A phenylalanine on a helix of the target sits amid the binding site, with acidic and basic side chains around it. The target is a bacterial RelE/StbE family addiction module toxin, and the binder is an 81-residue helical minibinder.

Target sequence: MIWAVEFLPEAEDDFSRLDGSRQRLIAKAIEKARKNPLPSTEGGYGKPLGNHSVSALAELLKIKLKQQGLRIVYRLQRTDTRMLIIVIGVRTDGEVYKETQRRIDRHK

Starting binder: SEEEIRREIKREVLRKFVELAPLASLRAARRLREFFKKILALIKAGKFKEAAALLEEMIAYAKKHAGEEDEEERALKKKQQ

Here is the predicted structure of the unmutated complex.
């Protein structure tokens, strides 16, 4: 099963601001993850974002590209078989969590 | 509205770039990024007909160069051995 990928407008901008090598790495990571974007506890590639109980309720997951310091945060939309990309960038885990929360609150 | 059209075209361009770039050689990926940047600039300028035409050129370029390997990739593979 291959999951659909959508981006929040802010995540589109995040991607566009990256240099070409980082864009290619992010694209590769997204294409790999969409084959199984479930949480790692369910055998997928996604790791829960921040506080496990809150992230699990919102289906917020991350993919970390360790060598590049890059993170991709997405919401898993099981009903639509979709990954909604929320944040892309070079950020600490704390910064990524706060920005994810801000963007989610903005689009309620 | 114009903003909805702009967002829809930008989403399609991004989706195609993310799909095509990982499959391309390093040289072709750089060219695809040149297309991507130009298309985004056209979208910002409200030139949606030109952006759509350039998106079709980007897709055609990717298909024409599918499976190609360039000198940089061969050099990288040699260094990894």
């Amino acid at each position: 099963m291959i999951w659909a990928v959508e981006f929040l407008p802010e995540a589109e901008d995040d991607f566009s601001r990256l240099d070409g090598s980082r864009q290619r790495l992010i694209a590769k990571a997204i294409e790999k993850a969409r084959k199984n974007p479930l949480p790692s506890t369910e055998g997928g590639y996604g790791k829960p974002l921040g506080n496990h109980s809150v992230s699990a309720l919102a289906e917020l997951l991350k993919i970390k590209l360790k060598q590049q310091g890059l993170r991709i945060v997405y919401r898993l939309q099981r009903t639509d078989t979709r990954m909604l990309i929320i944040v892309i960038g070079v950020r600490t885990d704390g910064e990524v969590y706060k920005e994810t929360q801000r963007r989610i609150d903005r689009h309620k | 509205s114009e903003e909805e059209i702009r967002r829809e075209i930008k989403r399609e361009v991004l989706r195609k770039f993310v799909e095509l770039a990982p499959l391309a050689s390093l040289r072709a990926a750089r060219r695809l990024r040149e297309f991507f940047k130009k298309i985004l600039a056209l979208i910002k300028a409200g030139k949606f007909k030109e952006a759509a035409a350039l998106l079709e050129e980007m897709i055609a370029y990717a298909k024409k160069h599918a499976g190609e390997e360039d000198e940089e990739e061969r050099a990288l593979k040699k260094k990894q051995q």

All structures here are models, and every effect on binding is computed from them rather than measured. Each variant is made from and compared with the parent, the best design so far.

## Variant 1

Binder Ala21 in helix 1 and Ala29 in helix 2 only graze target Arg24. What do A21E and A29D do together?

Result: Predicted affinity decreases sharply, and no reliable binding pose emerges. A nearby arginine apparently does not ensure that acids will fit, though either replacement could be responsible.

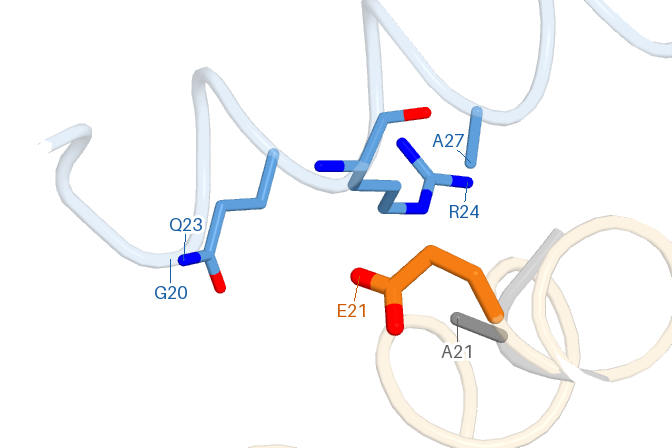
A21E near target Gly20, Gln23, Arg24 and Ala27, with the old side chain gray, the new one orange and target residues blue. Here and below, any dashes link polar atoms that lie close in one sampled model; the description keeps to bonds found in a majority of the models.

## Variant 2

Binder Phe17 in helix 1 rests against target Phe15, while the backbone of loop residue Ala24 hydrogen-bonds to target Arg24. How does F17S with A24G fare?

Result: The pair is predicted to impair binding severely, leaving the binder's placement uncertain. Serine may sacrifice aromatic packing, and glycine may loosen the loop.

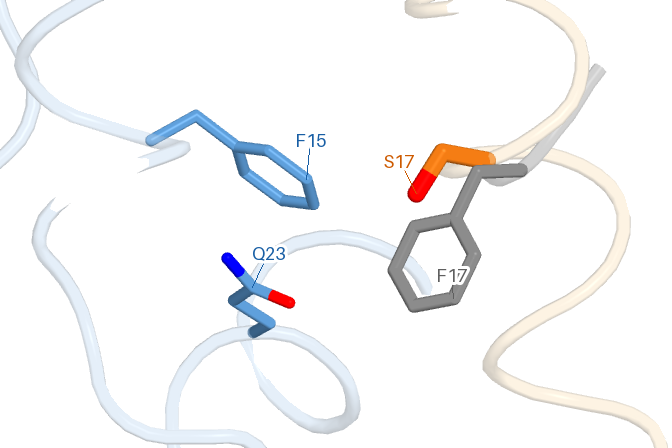
F17S beside target Phe15 and Gln23.

## Variant 3

Binder Arg7 in helix 1 brushes target Pro9. Does R7L matter?

Result: Predicted affinity decreases. No dependable pose is found, and so faint an original contact does not explain the loss.

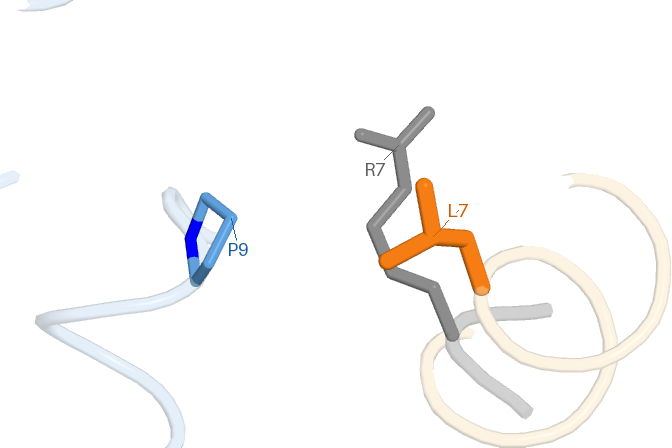
R7L beside target Pro9.

## Variant 4

Binder Pro22, late in helix 1, lies against target Ala27 and Lys28, and loop residue Ser25 skims target Arg24. What follows from P22D and S25E?

Result: Predicted affinity falls steeply, with no convincing complex. Burying a charge against target Ala27 may be costly, but the two replacements are not separated here.

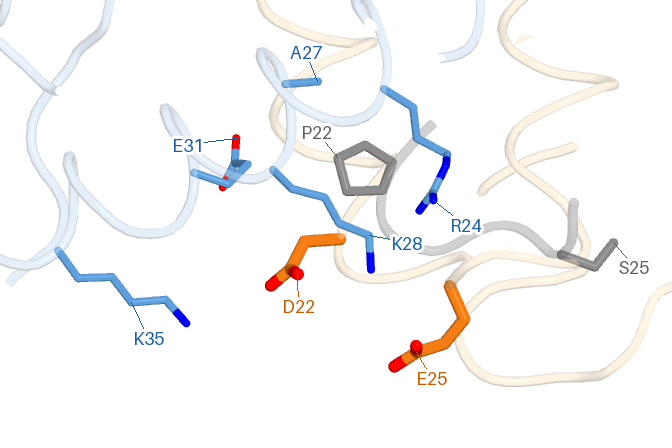
P22D and S25E near target Arg24, Ala27, Lys28 and Glu31.

## Variant 5

Binder Ala29 just reaches target Arg24. What does A29E do alone?

Result: It is predicted to impair binding greatly, and the pose is unresolved. As variant 1 hinted, this position seems ill suited to an acid, perhaps because the charge would be shielded from water.

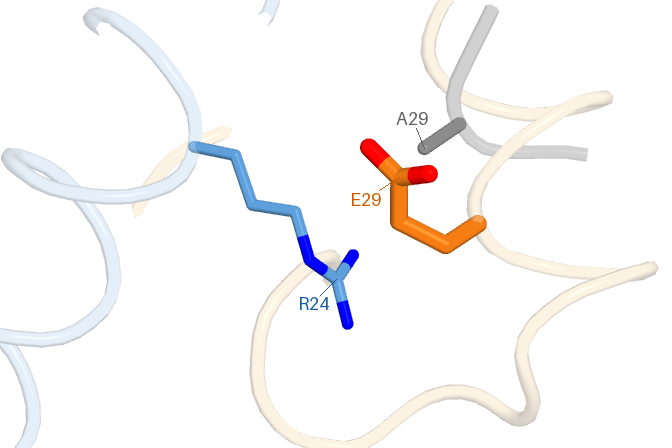
A29E beside target Arg24.

## Variant 6

Binder Lys10 in helix 1 forms a salt bridge with target Asp13. How does K10H compare?

Result: Predicted affinity decreases, without a trustworthy pose. Histidine is shorter and mostly neutral, so it probably cannot maintain the bridge.

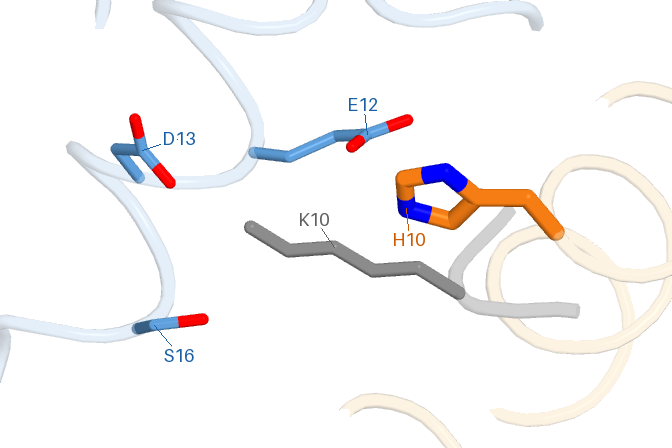
K10H near target Glu12, Asp13 and Ser16.

## Variant 7

The parent still has Ala29 at the edge of target Arg24. What happens with A29F?

Result: Predicted affinity increases greatly, and this variant becomes the parent. Phe29 lies across target Gly20, Gln23 and Arg24, and binder Glu73 in helix 4 gains a salt bridge to that arginine. Glycine has no side chain, which likely leaves room for a flat ring against the target helix.

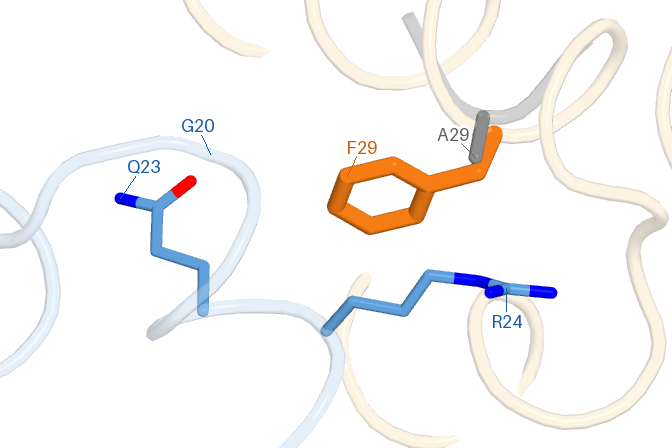
A29F with target Gly20, Gln23 and Arg24.

## Variant 8

Binder Val18 in helix 1 contacts target Phe15, Ala27 and Ile30, while Phe29 covers target Gly20, Gln23 and Arg24. What comes of V18L with F29M?

Result: A large decrease in predicted affinity follows. Leu18 trades target Ile30 for Phe7, and Met29 misses target Gln23. Other contacts shift, and binder Lys10 loses its salt bridge, suggesting that the pair alters how the binder sits.

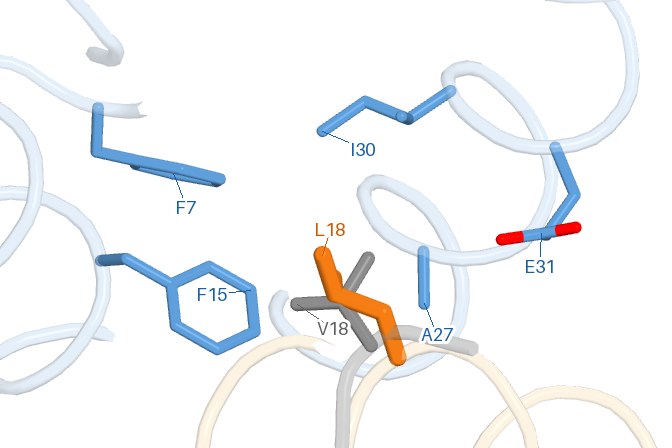
V18L among target Phe7, Phe15, Ala27 and Ile30.

## Variant 9

Binder Ala24 holds target Arg24 through a backbone hydrogen bond. What is the effect of A24F?

Result: The replacement is predicted to impair binding. The bond persists and the ring finds no partner, so the contacts leave the decrease unexplained.

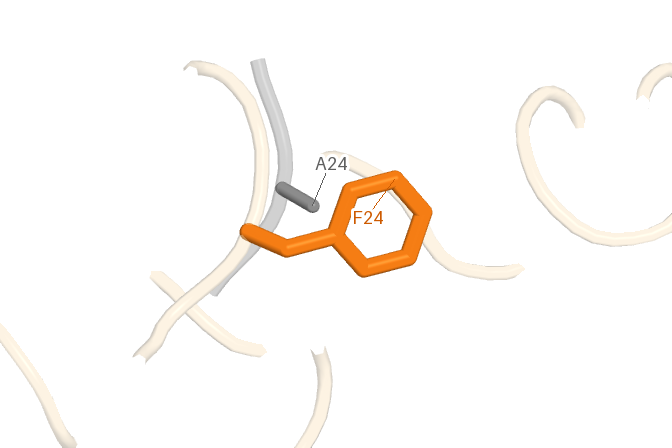
A24F, with no target residue near enough to show.

## Variant 10

Binder Arg33 in helix 2 lies against target Gly20 and Gln23, hydrogen-bonding to Gln23 and the Leu18 backbone. How does R33L fare?

Result: Predicted affinity drops sharply. Leu33 retains only the Gly20 contact. Its side chain cannot donate hydrogen bonds, which probably accounts for the loss.

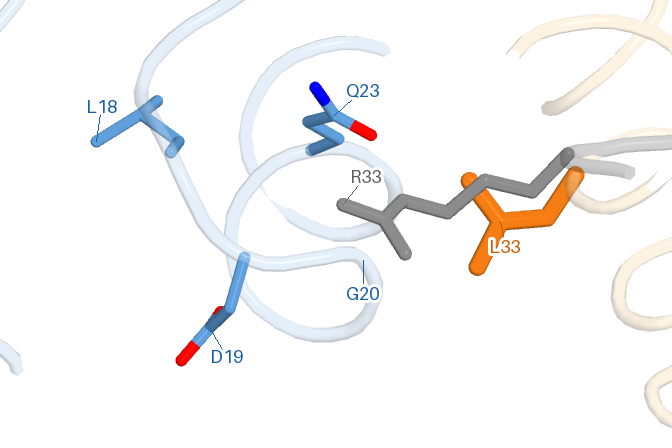
R33L near target Leu18, Asp19, Gly20 and Gln23.

## Variant 11

In helix 1, binder Leu14 touches target Phe7, Glu12 and Phe15, and Pro22 now meets target Ala27, Lys28 and Glu31. What do L14V and P22A do?

Result: Together they are predicted to improve binding, and both pass into the new parent. Val14 keeps only target Glu12, while binder Val18 gains target Phe7. Ala22 touches target Ala27 and Glu31, and its backbone hydrogen-bonds to Lys28. Smaller side chains may let the helix settle better, though neither can be credited alone.

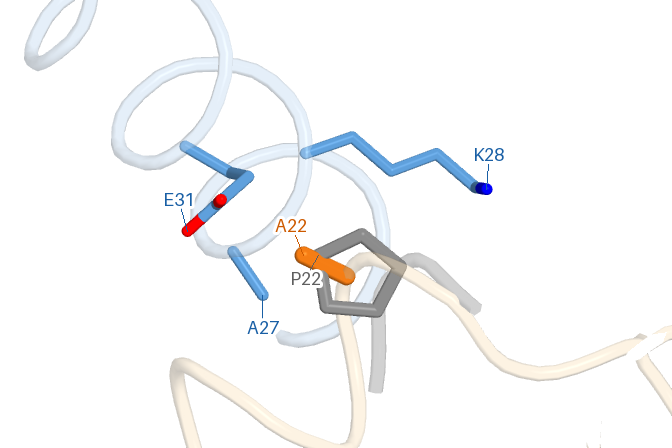
P22A with target Ala27, Lys28 and Glu31.

## Variant 12

Binder Ser25 makes glancing contact with target Arg24. What does S25E do by itself?

Result: Predicted affinity is essentially unchanged, so the parent stays. Glu25 remains just as peripheral. This points toward P22D as the problem in variant 4, although the parent differed there.

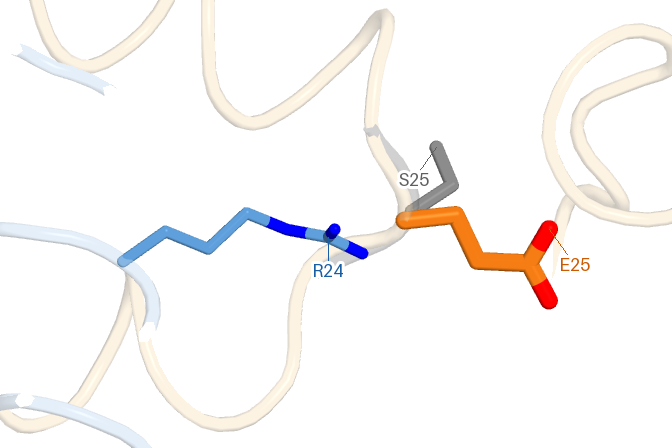
S25E beside target Arg24.

## Variant 13

In this parent's helix 1, Arg11 only grazes target Glu6 and Glu12, and Glu19 forms a salt bridge with target Arg34. How do R11K and E19R compare?

Result: Predicted affinity holds about level, and neither is kept. Lys11 bridges to target Glu6, while Arg19 pairs with target Glu31 but sits near the like charge of Arg34. Gains and losses may cancel.

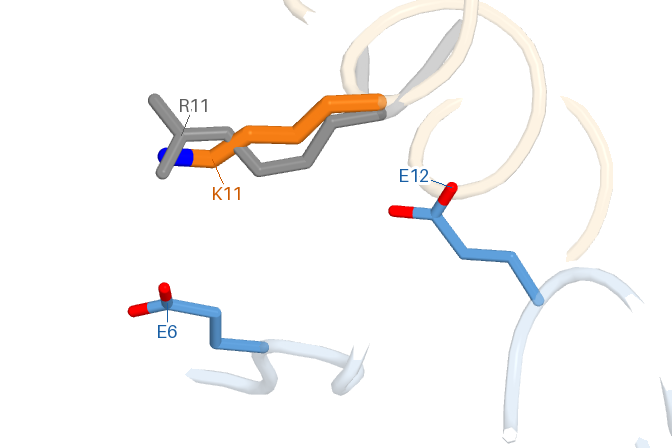
R11K near target Glu6 and Glu12.

## Variant 14

Binder Lys10 pairs with target Asp13. What changes with K10R?

Result: Predicted binding is much the same, and lysine stays. Arg10 bridges to target Glu12 and Asp13 and hydrogen-bonds to the Pro9 backbone. Taken with K10H, this suggests that a long, positive side chain matters more than additional contacts.

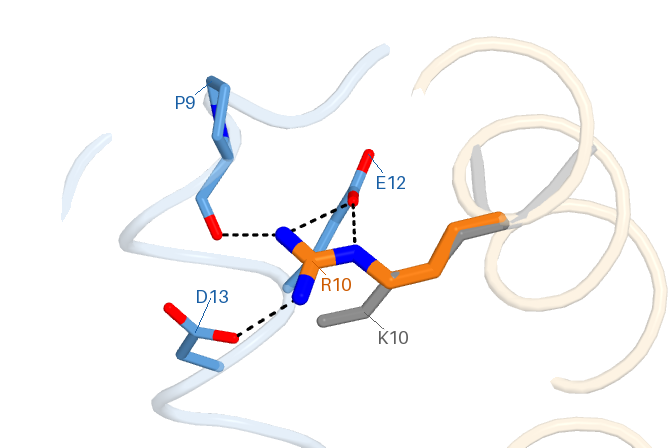
K10R with target Pro9, Glu12 and Asp13.

## Variant 15

Binder Ala21 now lightly touches target Ala27. Does A21S make a difference?

Result: No clear change in affinity is predicted, and the parent stands. Ser21 makes the same faint contact, probably because it is nearly as small.

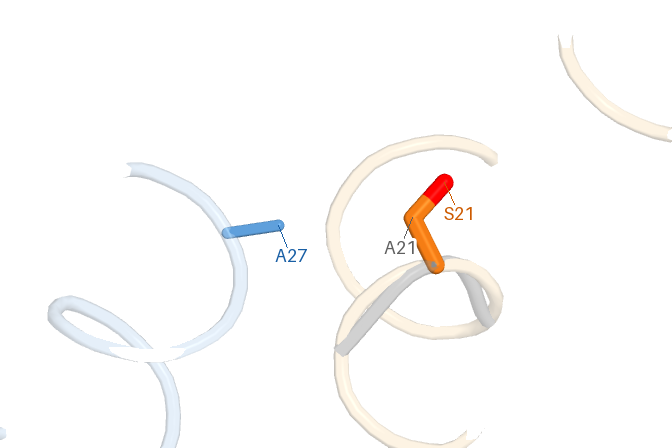
A21S beside target Ala27.

## Variant 16

Binder Val18 nestles against target Phe7, Phe15 and Ala27, and Leu40 in helix 2 brushes target Ser16. What follows from V18M with L40I?

Result: Predicted affinity decreases. Met18 additionally reaches target Val5 and Ile30, Ile40 has no lasting contact, and binder Phe36 picks up target Ser16. Methionine might crowd the interface, or branched isoleucine might weaken its helix.

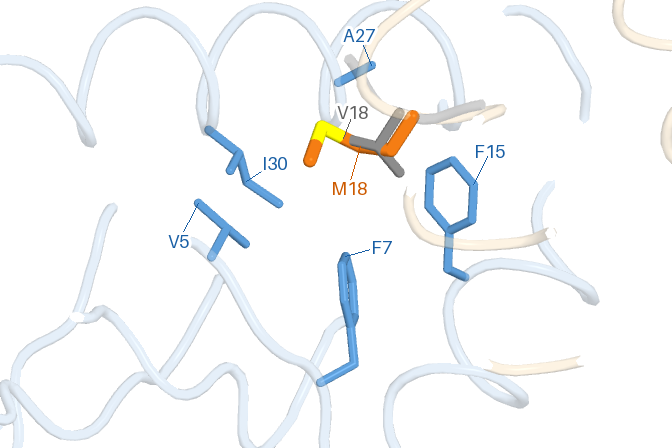
V18M among target Val5, Phe7, Phe15, Ala27 and Ile30.

## Variant 17

Binder Arg11 sits at the fringe of target Glu6 and Glu12. What does R11K do alone?

Result: It leaves predicted affinity about the same and is not carried forward. Lys11 again bridges to Glu6, but a salt bridge competing with water may be worth little. By inference, E19R is also nearly neutral in variant 13.

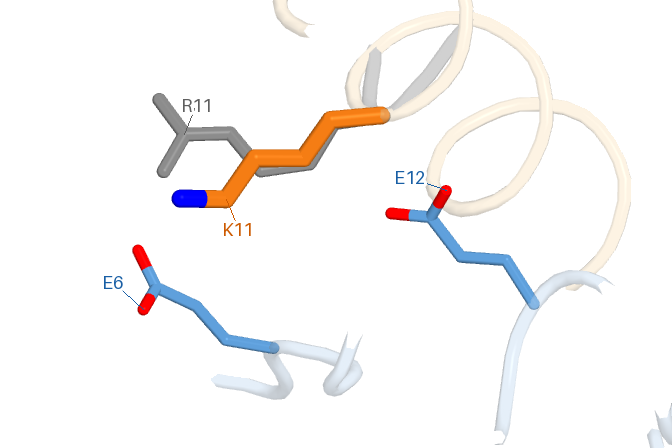
R11K with target Glu6 and Glu12.

## Variant 18

Binder Glu19 pairs with target Arg34, while Ala22 contacts target Ala27 and Glu31 and hydrogen-bonds to Lys28. How do E19I and A22K fare?

Result: They are predicted to impair binding severely. Ile19 loses the bridge and merely skims target Glu31. Lys22 forms a salt bridge with Glu31 and touches Lys28, but gives up Ala27 and the backbone bond. Either the lost charge pair or the added bulk could be responsible.

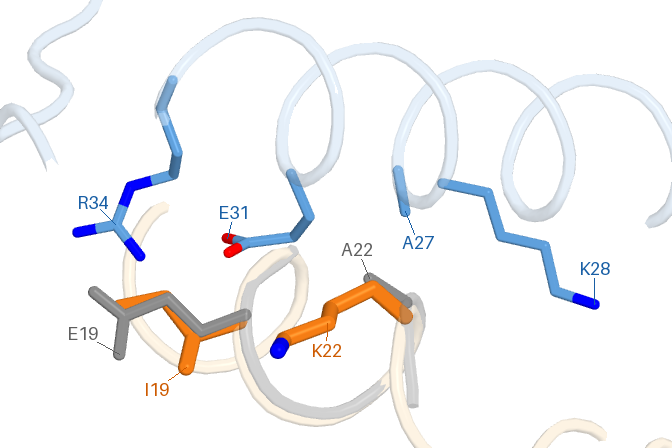
A22K and E19I near target Ala27, Lys28, Glu31 and Arg34.

## Variant 19

Binder Val18 meets target Phe7, Phe15 and Ala27, and Phe29 still spans target Gly20, Gln23 and Arg24. What do V18L and F29M do in a parent carrying Val14 and Ala22?

Result: Predicted affinity decreases, less steeply than in variant 8. Leu18 adds target Ile30, but Met29 again misses Gln23. Among other shifts, binder Arg33 loses its packing against target Gln23, and binder Phe36 leaves target Phe15. The missing ring is a plausible cause, though the leucine cannot be ruled out.

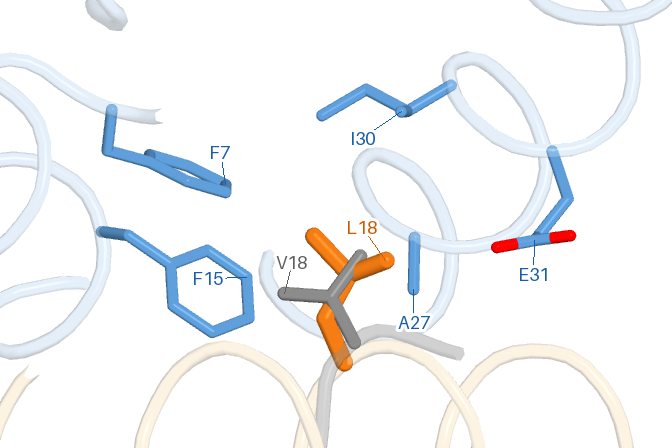
V18L near target Phe7, Phe15, Ala27 and Ile30.

## What the predictions favor

The best design is variant 11, which carries L14V, P22A and A29F and has far higher predicted affinity than the start.

Final binder: SEEEIRREIKREVVRKFVELAALASLRAFRRLREFFKKILALIKAGKFKEAAALLEEMIAYAKKHAGEEDEEERALKKKQQ

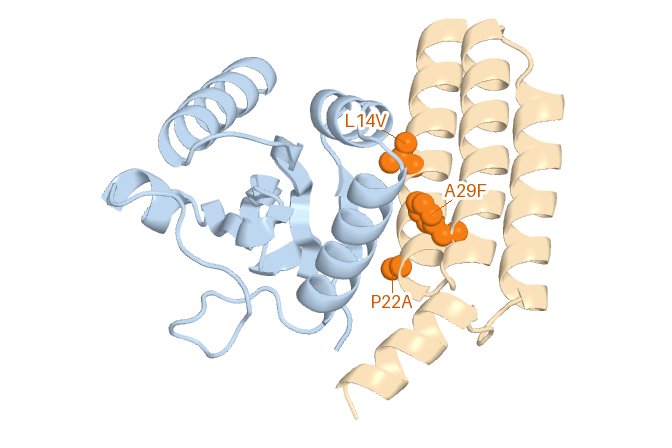
The final complex, with the target pale blue, the binder pale orange and the side chains changed by L14V, P22A and A29F as orange spheres.

On binder helix 2, the predictions favor phenylalanine at position 29, covering target Gly20, Gln23 and Arg24, and arginine at 33, hydrogen-bonding to target Gln23 and the Leu18 backbone. On helix 1, they favor lysine or arginine at 10, opposite target Asp13, and compact nonpolar residues at 14, 18 and 22, although evidence for those three comes only from paired replacements. In the final model, binder Phe17 and Phe36 rest against target Phe15, binder Glu19 pairs with target Arg34, and binder Glu73 and the Ala24 backbone hold target Arg24.

The binder tolerates lysine at 11, serine at 21 and glutamate at 25 without predicted gain. The predictions argue against an acid at 29, leucine at 7 or 33, histidine at 10 and phenylalanine at 24, and less certainly against charge at 22 or longer side chains at 18. Extra contacts and salt bridges do not by themselves ensure higher predicted affinity.